Substitutions in a minibinder against a Pseudomonas ACT domain-containing protein

The target is an ACT domain-containing protein from Pseudomonas.

Target sequence: MPMLEAVPALPRRADVWNASNALVTVRYRIQAQAQPALMCQVLNLFALQYLIPGQINMVRHGDDLHIEVDVDAVSAHRAEVIGEKMRNLIDVDTVALETLTSALPIEQPAARAMA

Starting binder sequence: MSKYSNDGITVEITIEGKEYNPETGYTELALVIEIEVDGKVYYLDALLRVNKDGDYSLIMDDLEQLKELSEEDLITIFQQIFKKIEEIVESQ

Predicted structure:
Amino acid sequence: MPMLEAVPALPRRADVWNASNALVTVRYRIQAQAQPALMCQVLNLFALQYLIPGQINMVRHGDDLHIEVDVDAVSAHRAEVIGEKMRNLIDVDTVALETLTSALPIEQPAARAMA
Amino acid sequence: MSKYSNDGITVEITIEGKEYNPETGYTELALVIEIEVDGKVYYLDALLRVNKDGDYSLIMDDLEQLKELSEEDLITIFQQIFKKIEEIVESQ
Repeated sequence: MPMLEAVPALPRRADVWNASNALVTVRYRIQAQAQPALMCQVLNLFALQYLIPGQINMVRHGDDLHIEVDVDAVSAHRAEVIGEKMRNLIDVDTVALETLTSALPIEQPAARAMA
Repeated sequence: MSKYSNDGITVEITIEGKEYNPETGYTELALVIEIEVDGKVYYLDALLRVNKDGDYSLIMDDLEQLKELSEEDLITIFQQIFKKIEEIVESQ
């Protein structure tokens, strides 16, 4: 029985494309001390990585700043790299990442035959 | 730029609606953020809530419109947006 399924190049490339490089939506929750430069610094990290947030929600209360940023179509690895850069910013207390969707949405408009 | 302002980046924020909520003490501002980059114009909607102590919340949506812009332009845009947001907060 020859092992013709041992083709890491073909199914592995398709696998990497579809499974291990799956794009998700990530929500960053950032707790920080409220400073005007901090908000720009956080968002600049996304811009420098060619990531455009889908939604930004910021709340300032006294000296505290809470920032939530939703980023679509990012790999989990890239999202964690950006999170680590945020944690290195002065005045950032915590950064938590939450994956909101596991994979790309189901693509079925053509499969549904335009009901 | 001297003949027209479309050679660079400009950001303008217009308050389209303003409503005070006495139950929370916040003034709710409906904002339209107009961004012009080299003659192309983008509009973002935002909701800003501000109280008399300067506490605020800001939500911005539809940022995907900006995905075609360079990272350098995006950095400038965000800096200008947040500078103007802080000015609005201080004016309330």

Every structure and binding outcome here is a computed prediction, and nothing has been measured.

The first mutant is F82I, in the binder's second helix, where Phe82 rests against target Met39, Cys40, Leu43 and Met58. The predicted effect on binding, judged against the starting sequence, is neutral, so that sequence remains the working design. Ile82 reaches only Met39 and Met58, which suggests that a smaller hydrophobic side chain is enough here.

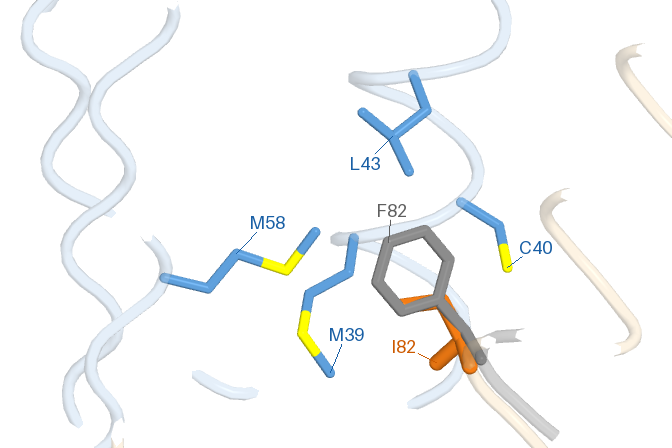
F82I beside target Met39, Cys40, Leu43 and Met58, with the old side chain gray, the new one orange and target residues blue. Each close-up shows one of several predicted models, with close polar atoms joined by dashes; the text goes by what most predictions agree on, which may be fewer bonds.

E71P, in the same helix, replaces a glutamate that touches target Leu48 and Tyr50 and hydrogen bonds to the latter. This mutant is expected to bind far more strongly, and it becomes the working design. Pro71 gives up the hydrogen bond but covers Ala47 as well as Leu48 and Tyr50. Elsewhere, binder Tyr56 gains target Met58, and binder Leu63 leaves target Pro53. A compact, uncharged ring probably suits this largely nonpolar patch better than a carboxylate does.

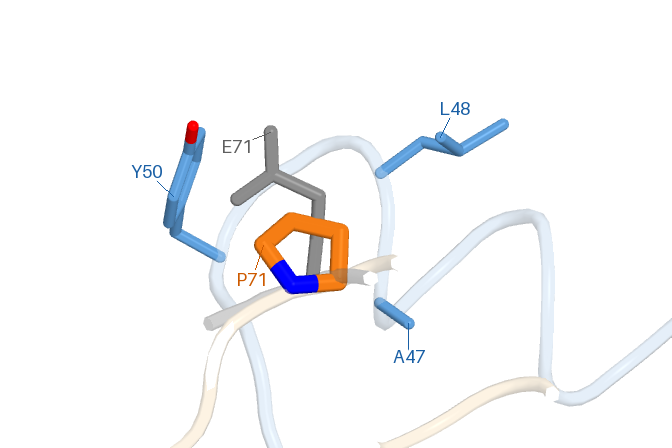
E71P with target Ala47, Leu48 and Tyr50.

D55N alters the binder's fourth strand, where Asp55 lies against target His61 and hydrogen bonds to the backbone of target Gly62. Predicted affinity holds, and the working design is unchanged. Asn55 keeps both interactions and adds a hydrogen bond to His61, so the negative charge seems dispensable.

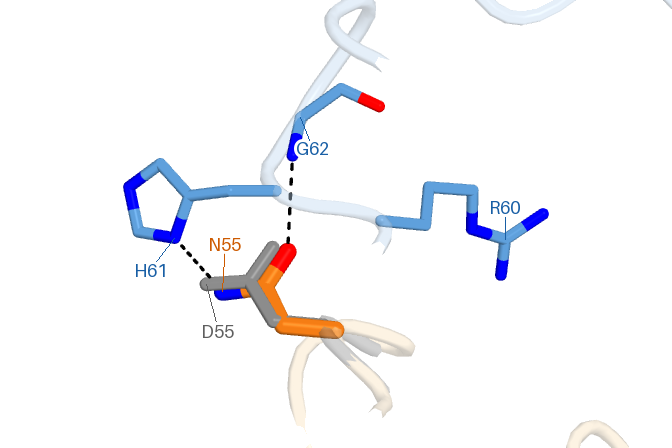
D55N with target Arg60, His61 and Gly62.

D55Q puts a longer amide in place of the same aspartate, next to target His61 and Gly62. This binder is modelled to bind far more weakly than the working design and is dropped. Gln55 touches and hydrogen bonds to His61 but loses the bond to Gly62. Its extra methylene may carry the amide past that backbone partner.

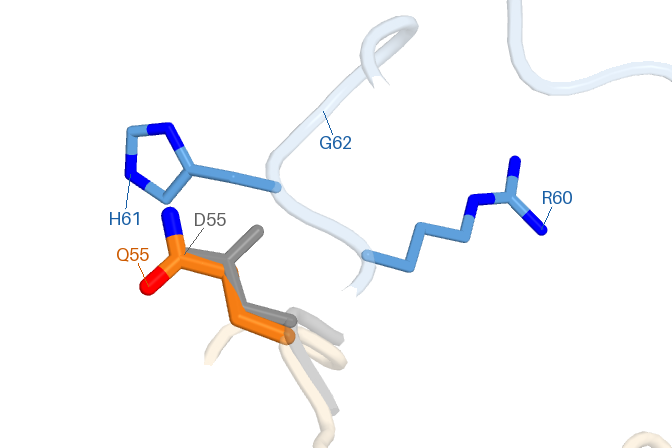
D55Q with target Arg60, His61 and Gly62.

M60L changes a strand residue that pairs with the backbone of target Ile56 and also packs against that residue. The computed effect on binding is null, and Met60 stays. Leu60 makes the same contacts, as might be expected of a similarly sized hydrophobic residue.

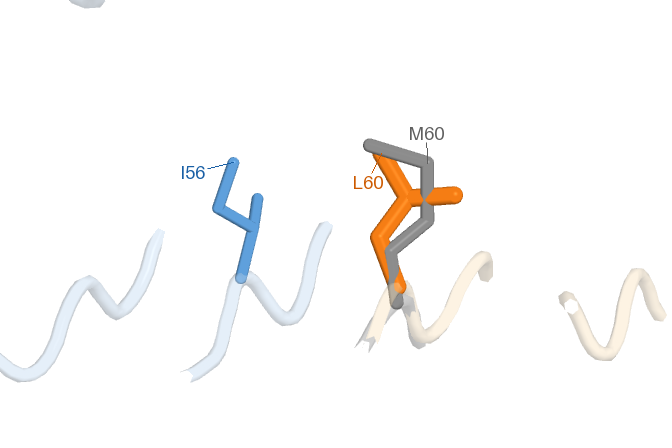
M60L with target Ile56.

Consider F78Y, which adds a hydroxyl to a second-helix ring lying on target Leu43. Relative to the working design, predicted affinity is raised, and the substitution is carried forward. Tyr78 lies on Leu43 too, so the contacts do not explain the gain.

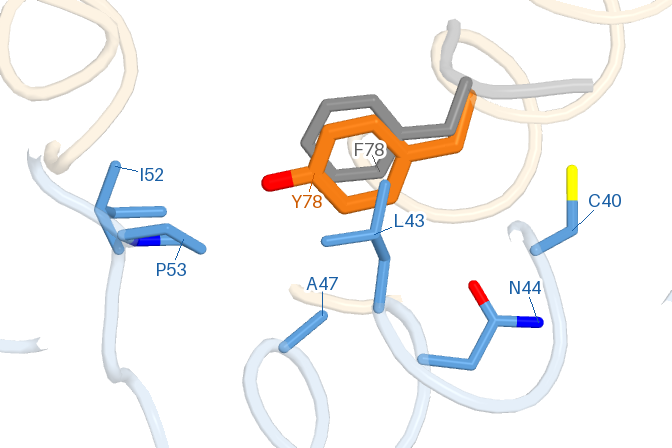
F78Y with target Leu43 and nearby residues, including Asn44 and Pro53.

L63M sits in the binder's first helix, where Leu63 touches target Ile56. Its predicted effect on binding is neutral, and it is not adopted. Met63 also meets Ile56, which apparently accepts either nonpolar chain.

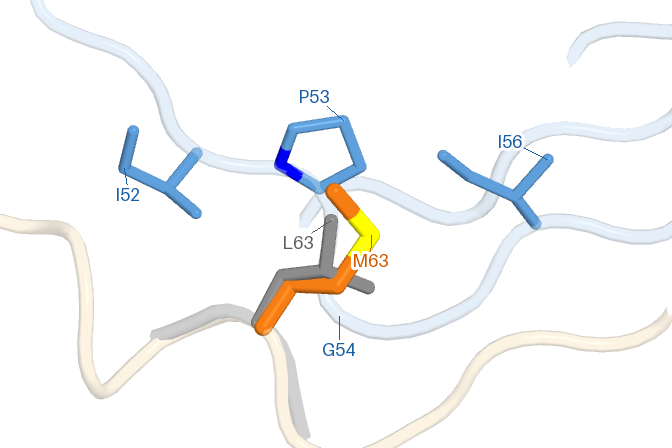
L63M with target Ile52, Pro53, Gly54 and Ile56.

K67Y replaces a first-helix lysine that only grazes target Ile52. The mutant is expected to bind on par with the working design, which keeps Lys67. Tyr67 is no more engaged with Ile52, so the ring seems to find little to cover. Binder Met60 also loses its packing against target Ile56.

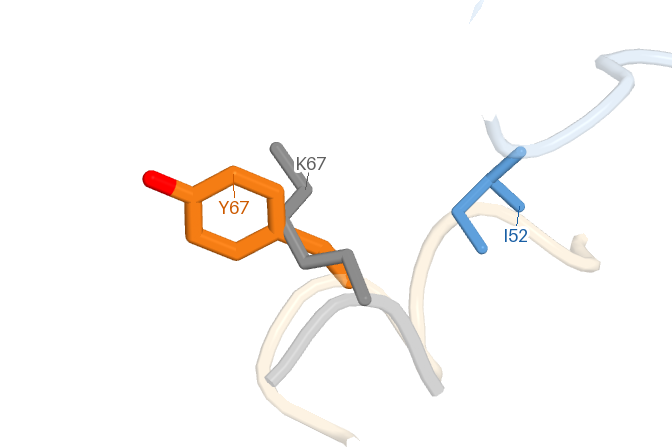
K67Y with target Ile52.

L58K affects the middle of the binder's fourth strand, where Leu58 pairs with the backbone of target Met58 and leans on that residue. As a result, predicted affinity decreases, and Leu58 stays. Lys58 keeps the backbone hydrogen bond but not the packing, and binder Met60 slips off target Ile56. A charged side chain is probably a poor partner for the nonpolar methionine.

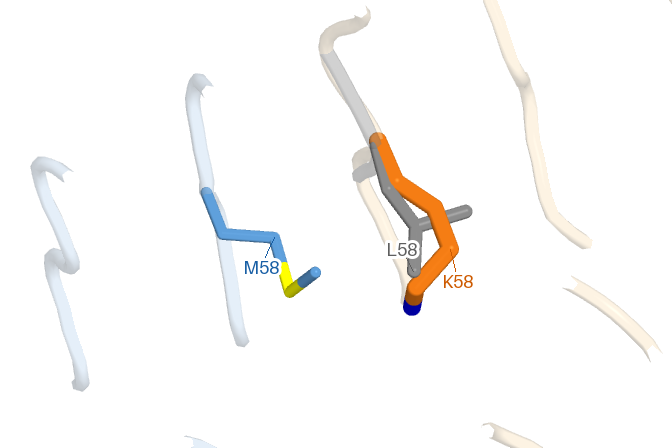
L58K with target Met58.

Y78I exchanges the binder's ring on target Leu43 for a branched aliphatic chain. This binder is computed to bind far more weakly than the working design and is discarded. Ile78 still touches Leu43, while binder Pro71 loses target Leu48. Isoleucine may fill the space less well than an aromatic ring, changing how the helix sits.

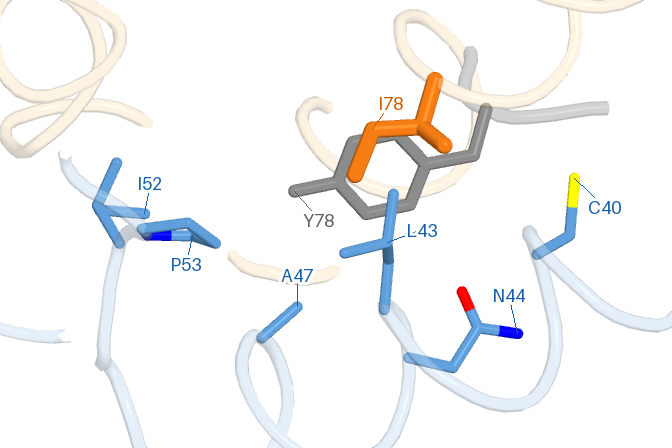
Y78I with target Leu43 and nearby residues, including Ala47 and Ile52.

D61S shortens a strand residue that rests on target Gln55. The predicted effect on binding is null, so Asp61 remains. Ser61 leaves Gln55 and only brushes target Gly54, suggesting that the original contact contributes little.

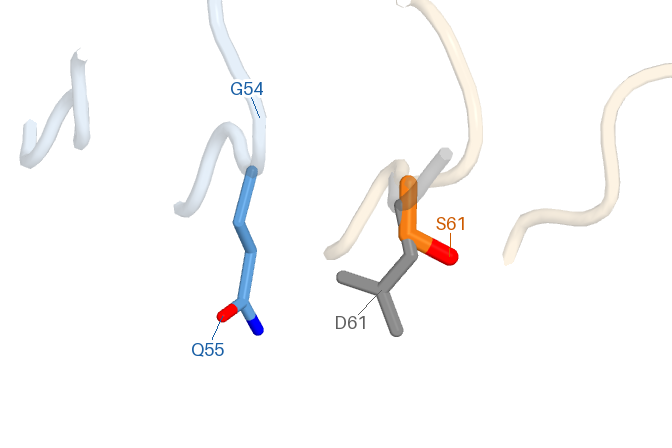
D61S with target Gly54 and Gln55.

Consider K3I+P71E+I75L+Y78F. Binder Lys3 is in a loop with no lasting target contact, while Pro71 covers target Ala47, Leu48 and Tyr50, Ile75 meets target Asn44, and Tyr78 meets target Leu43. Predicted affinity is lowered sharply, and the set is rejected. Ile3 remains unengaged, Leu75 and Phe78 keep the same partners, and Glu71 reaches only Leu48. Binder Leu74 loses target Ala47, and binder Gln79 gains target Cys40. Undoing two favorable substitutions is the likely cause, though the other changes may contribute.

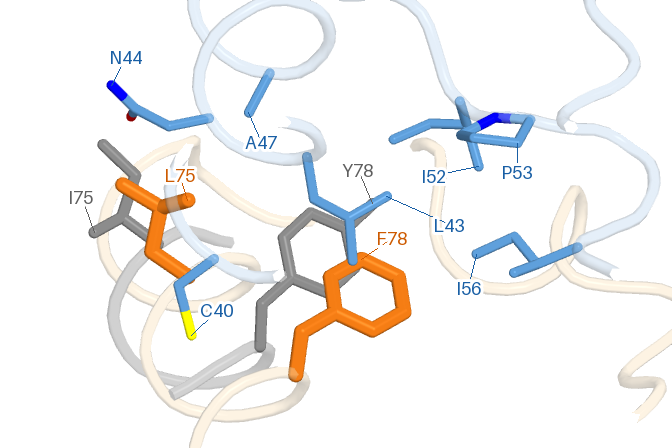
Y78F and I75L with target residues including Leu43 and Asn44.

Y56D replaces a strand tyrosine that touches target Met58 and Arg60 and pairs with the Arg60 backbone. The modelled effect on binding is neutral, and Tyr56 is retained. Asp56 keeps the Arg60 contacts, and both it and binder Glu86 form salt bridges with that arginine. These may offset the packing lost on Met58 and between binder Met60 and target Ile56.

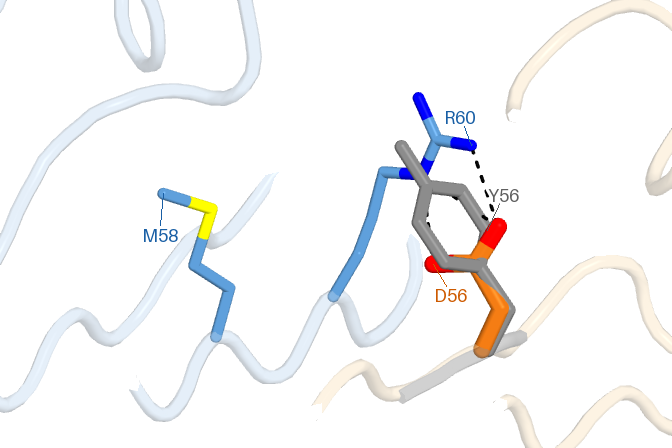
Y56D with target Met58 and Arg60.

L63M+E64Q+K83D+E86F spans both binder helices. Leu63 touches target Ile56, Glu64 skims target Ile52, Pro53 and Gly54, and binder Lys83 and Glu86 have no consistent partner on the target. The mutant is expected to bind more strongly, and all four substitutions enter the working design. Met63, Gln64 and Asp83 behave like their predecessors, but Phe86 now lies against target Pro36 and Met58. That added hydrophobic contact is a plausible source of the gain, although no mutant tests E86F alone.

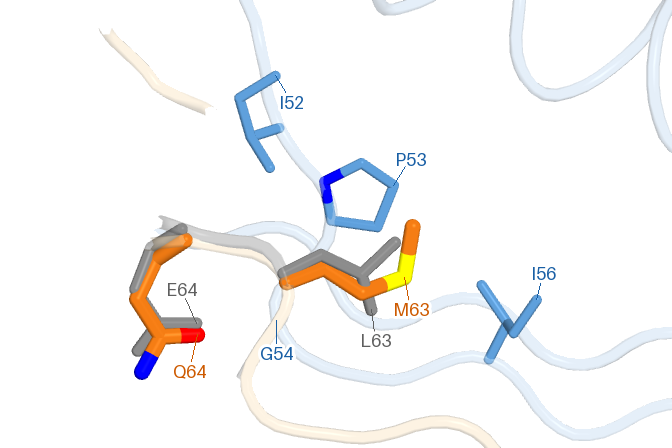
L63M and E64Q with target Ile52, Pro53, Gly54 and Ile56.

D55N returns in this new background, where binder Asp55 still touches target His61 and bonds to the Gly62 backbone. Computed affinity holds, and Asp55 stays. Asn55 preserves both interactions, again suggesting that reach matters more than charge.

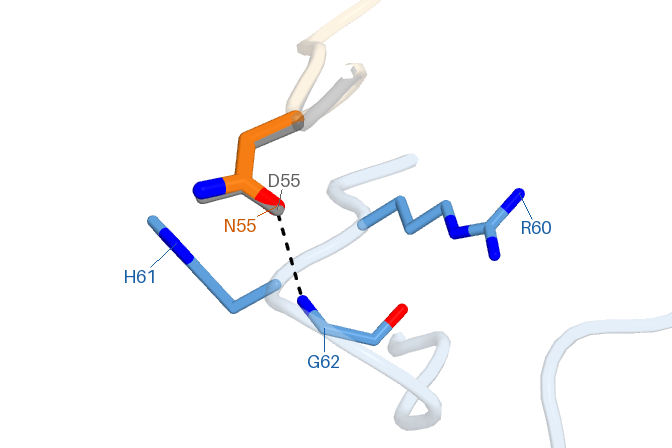
D55N beside target Arg60, His61 and Gly62.

D55H+I59H+P71W+F86I alters the strand and the second helix. Binder Asp55 engages target His61 and Gly62, and binder Ile59 lightly contacts target Gln55, Ile56 and Asn57. In the helix, Pro71 covers target Ala47, Leu48 and Tyr50, while Phe86 covers target Pro36 and Met58. This binder is predicted to bind more weakly and is not kept. His55 and Trp71 retain the old contacts, His59 packs against Gln55 and Asn57 with a hydrogen bond to the latter, and binder Gln64 settles on target Ile52. However, Ile86 loses hold of the target, binder Met60 loses its packing on Ile56, and binder Asp61 loses a hydrogen bond to Gln55. Removing the Phe86 ring may matter, but the effects cannot be separated.

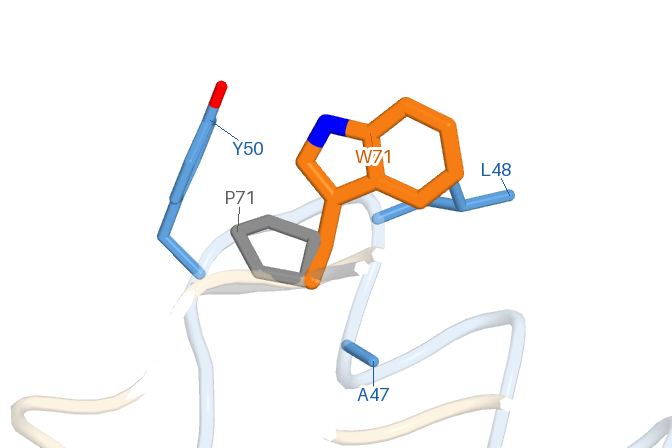
P71W with target Ala47, Leu48 and Tyr50.

K67S trims the binder lysine at the fringe of target Ile52. Its predicted effect on binding is null, leaving the working design as it is. Ser67 makes the same marginal contact, so the long charged chain appears unnecessary.

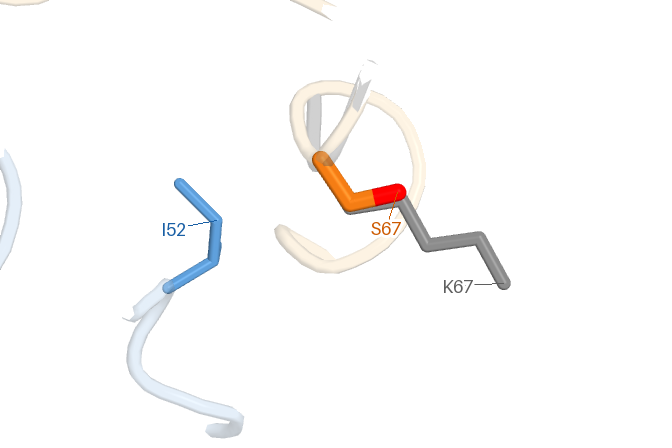
K67S with target Ile52.

Consider K67L, a hydrophobic replacement for the same lysine near target Ile52. Modelled affinity is neither raised nor lowered, and Lys67 remains. Leu67 does pack against Ile52, but the contact is perhaps too peripheral to count.

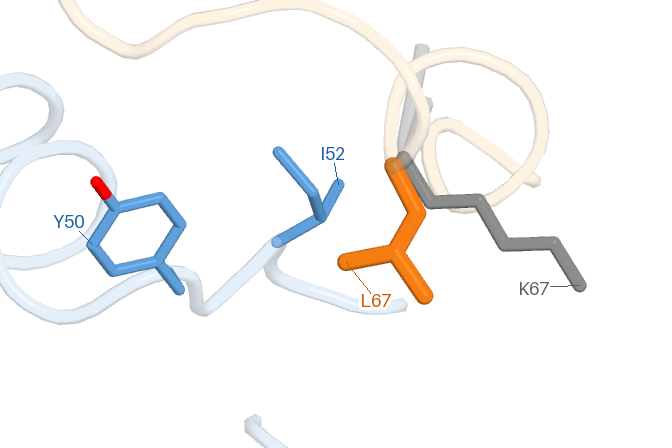
K67L with target Tyr50 and Ile52.

Y56F+I59T+L66A+F82Y changes the strand and both helices. On the strand, Tyr56 engages target Met58 and Arg60, while Ile59 skims target Gln55 through Asn57. In the helices, Leu66 grazes target Ile52, and Phe82 rests on target Met39, Cys40 and Leu43. The predicted effect on binding is a large reduction, and the set is dropped. Phe56 keeps Arg60 but loses Met58, Thr59 touches Gln55 and hydrogen bonds to Asn57, Ala66 falls out of contact, and Tyr82 adds Met58. Binder Asp62 gains target Gly54, but binder Ser57 and Met60 stop packing on target Val59 and Ile56, respectively, and binder Asp61 loses its bond to Gln55. Looser packing along the strand could be responsible, though no single substitution can be blamed.

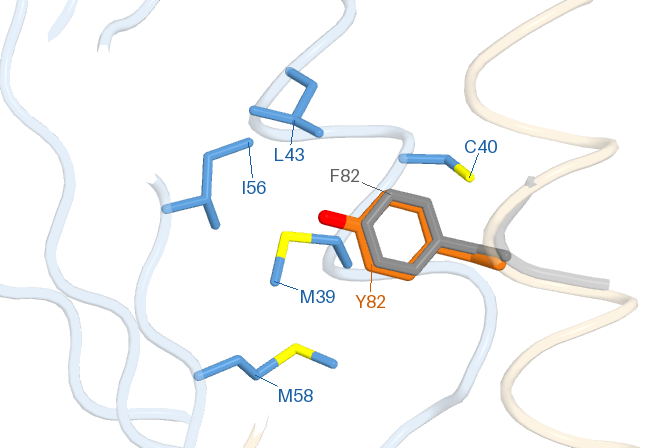
F82Y with target Met39, Cys40, Leu43, Ile56 and Met58.

The best design overall carries L63M+E64Q+E71P+F78Y+K83D+E86F. It is predicted to bind far more strongly than the starting binder, and its interface is modelled with confidence.

Final binder sequence: MSKYSNDGITVEITIEGKEYNPETGYTELALVIEIEVDGKVYYLDALLRVNKDGDYSLIMDDMQQLKELSPEDLITIYQQIFDKIFEIVESQ

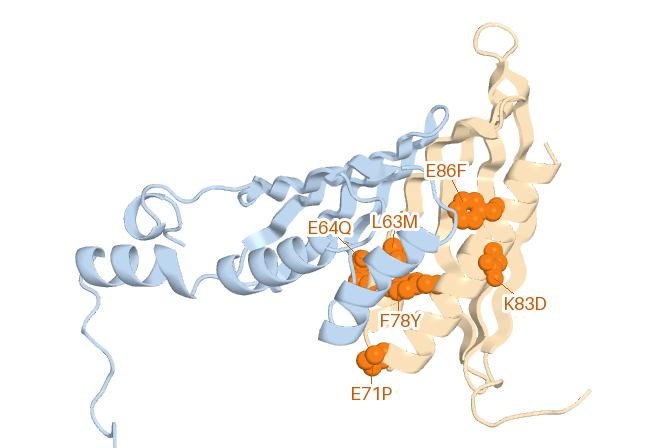
The final complex, with the target pale blue, the binder pale orange and side chains that differ from the start as orange spheres.

The predictions favor a binder that pairs a strand with the target's backbone and covers the neighboring target helix with mostly nonpolar side chains. Binder Tyr56, Leu58, Met60 and Asp62 make backbone hydrogen bonds to target Arg60, Met58, Ile56 and Gly54, respectively. Along this stretch, binder position 58 prefers leucine to lysine, 60 accepts methionine or leucine, and 55 suits aspartate or asparagine, which can bond to target Gly62.

On the binder's second helix, the predictions favor proline at 71 against target Ala47, Leu48 and Tyr50, tyrosine at 78 against target Leu43, and phenylalanine or isoleucine at 82. Phenylalanine at 86, over target Pro36 and Met58, is a less certain benefit. Binder positions 56, 61, 63 and 67 tolerate the single substitutions tried. The choices to avoid are glutamine at 55, lysine at 58, glutamate at 71 and isoleucine at 78.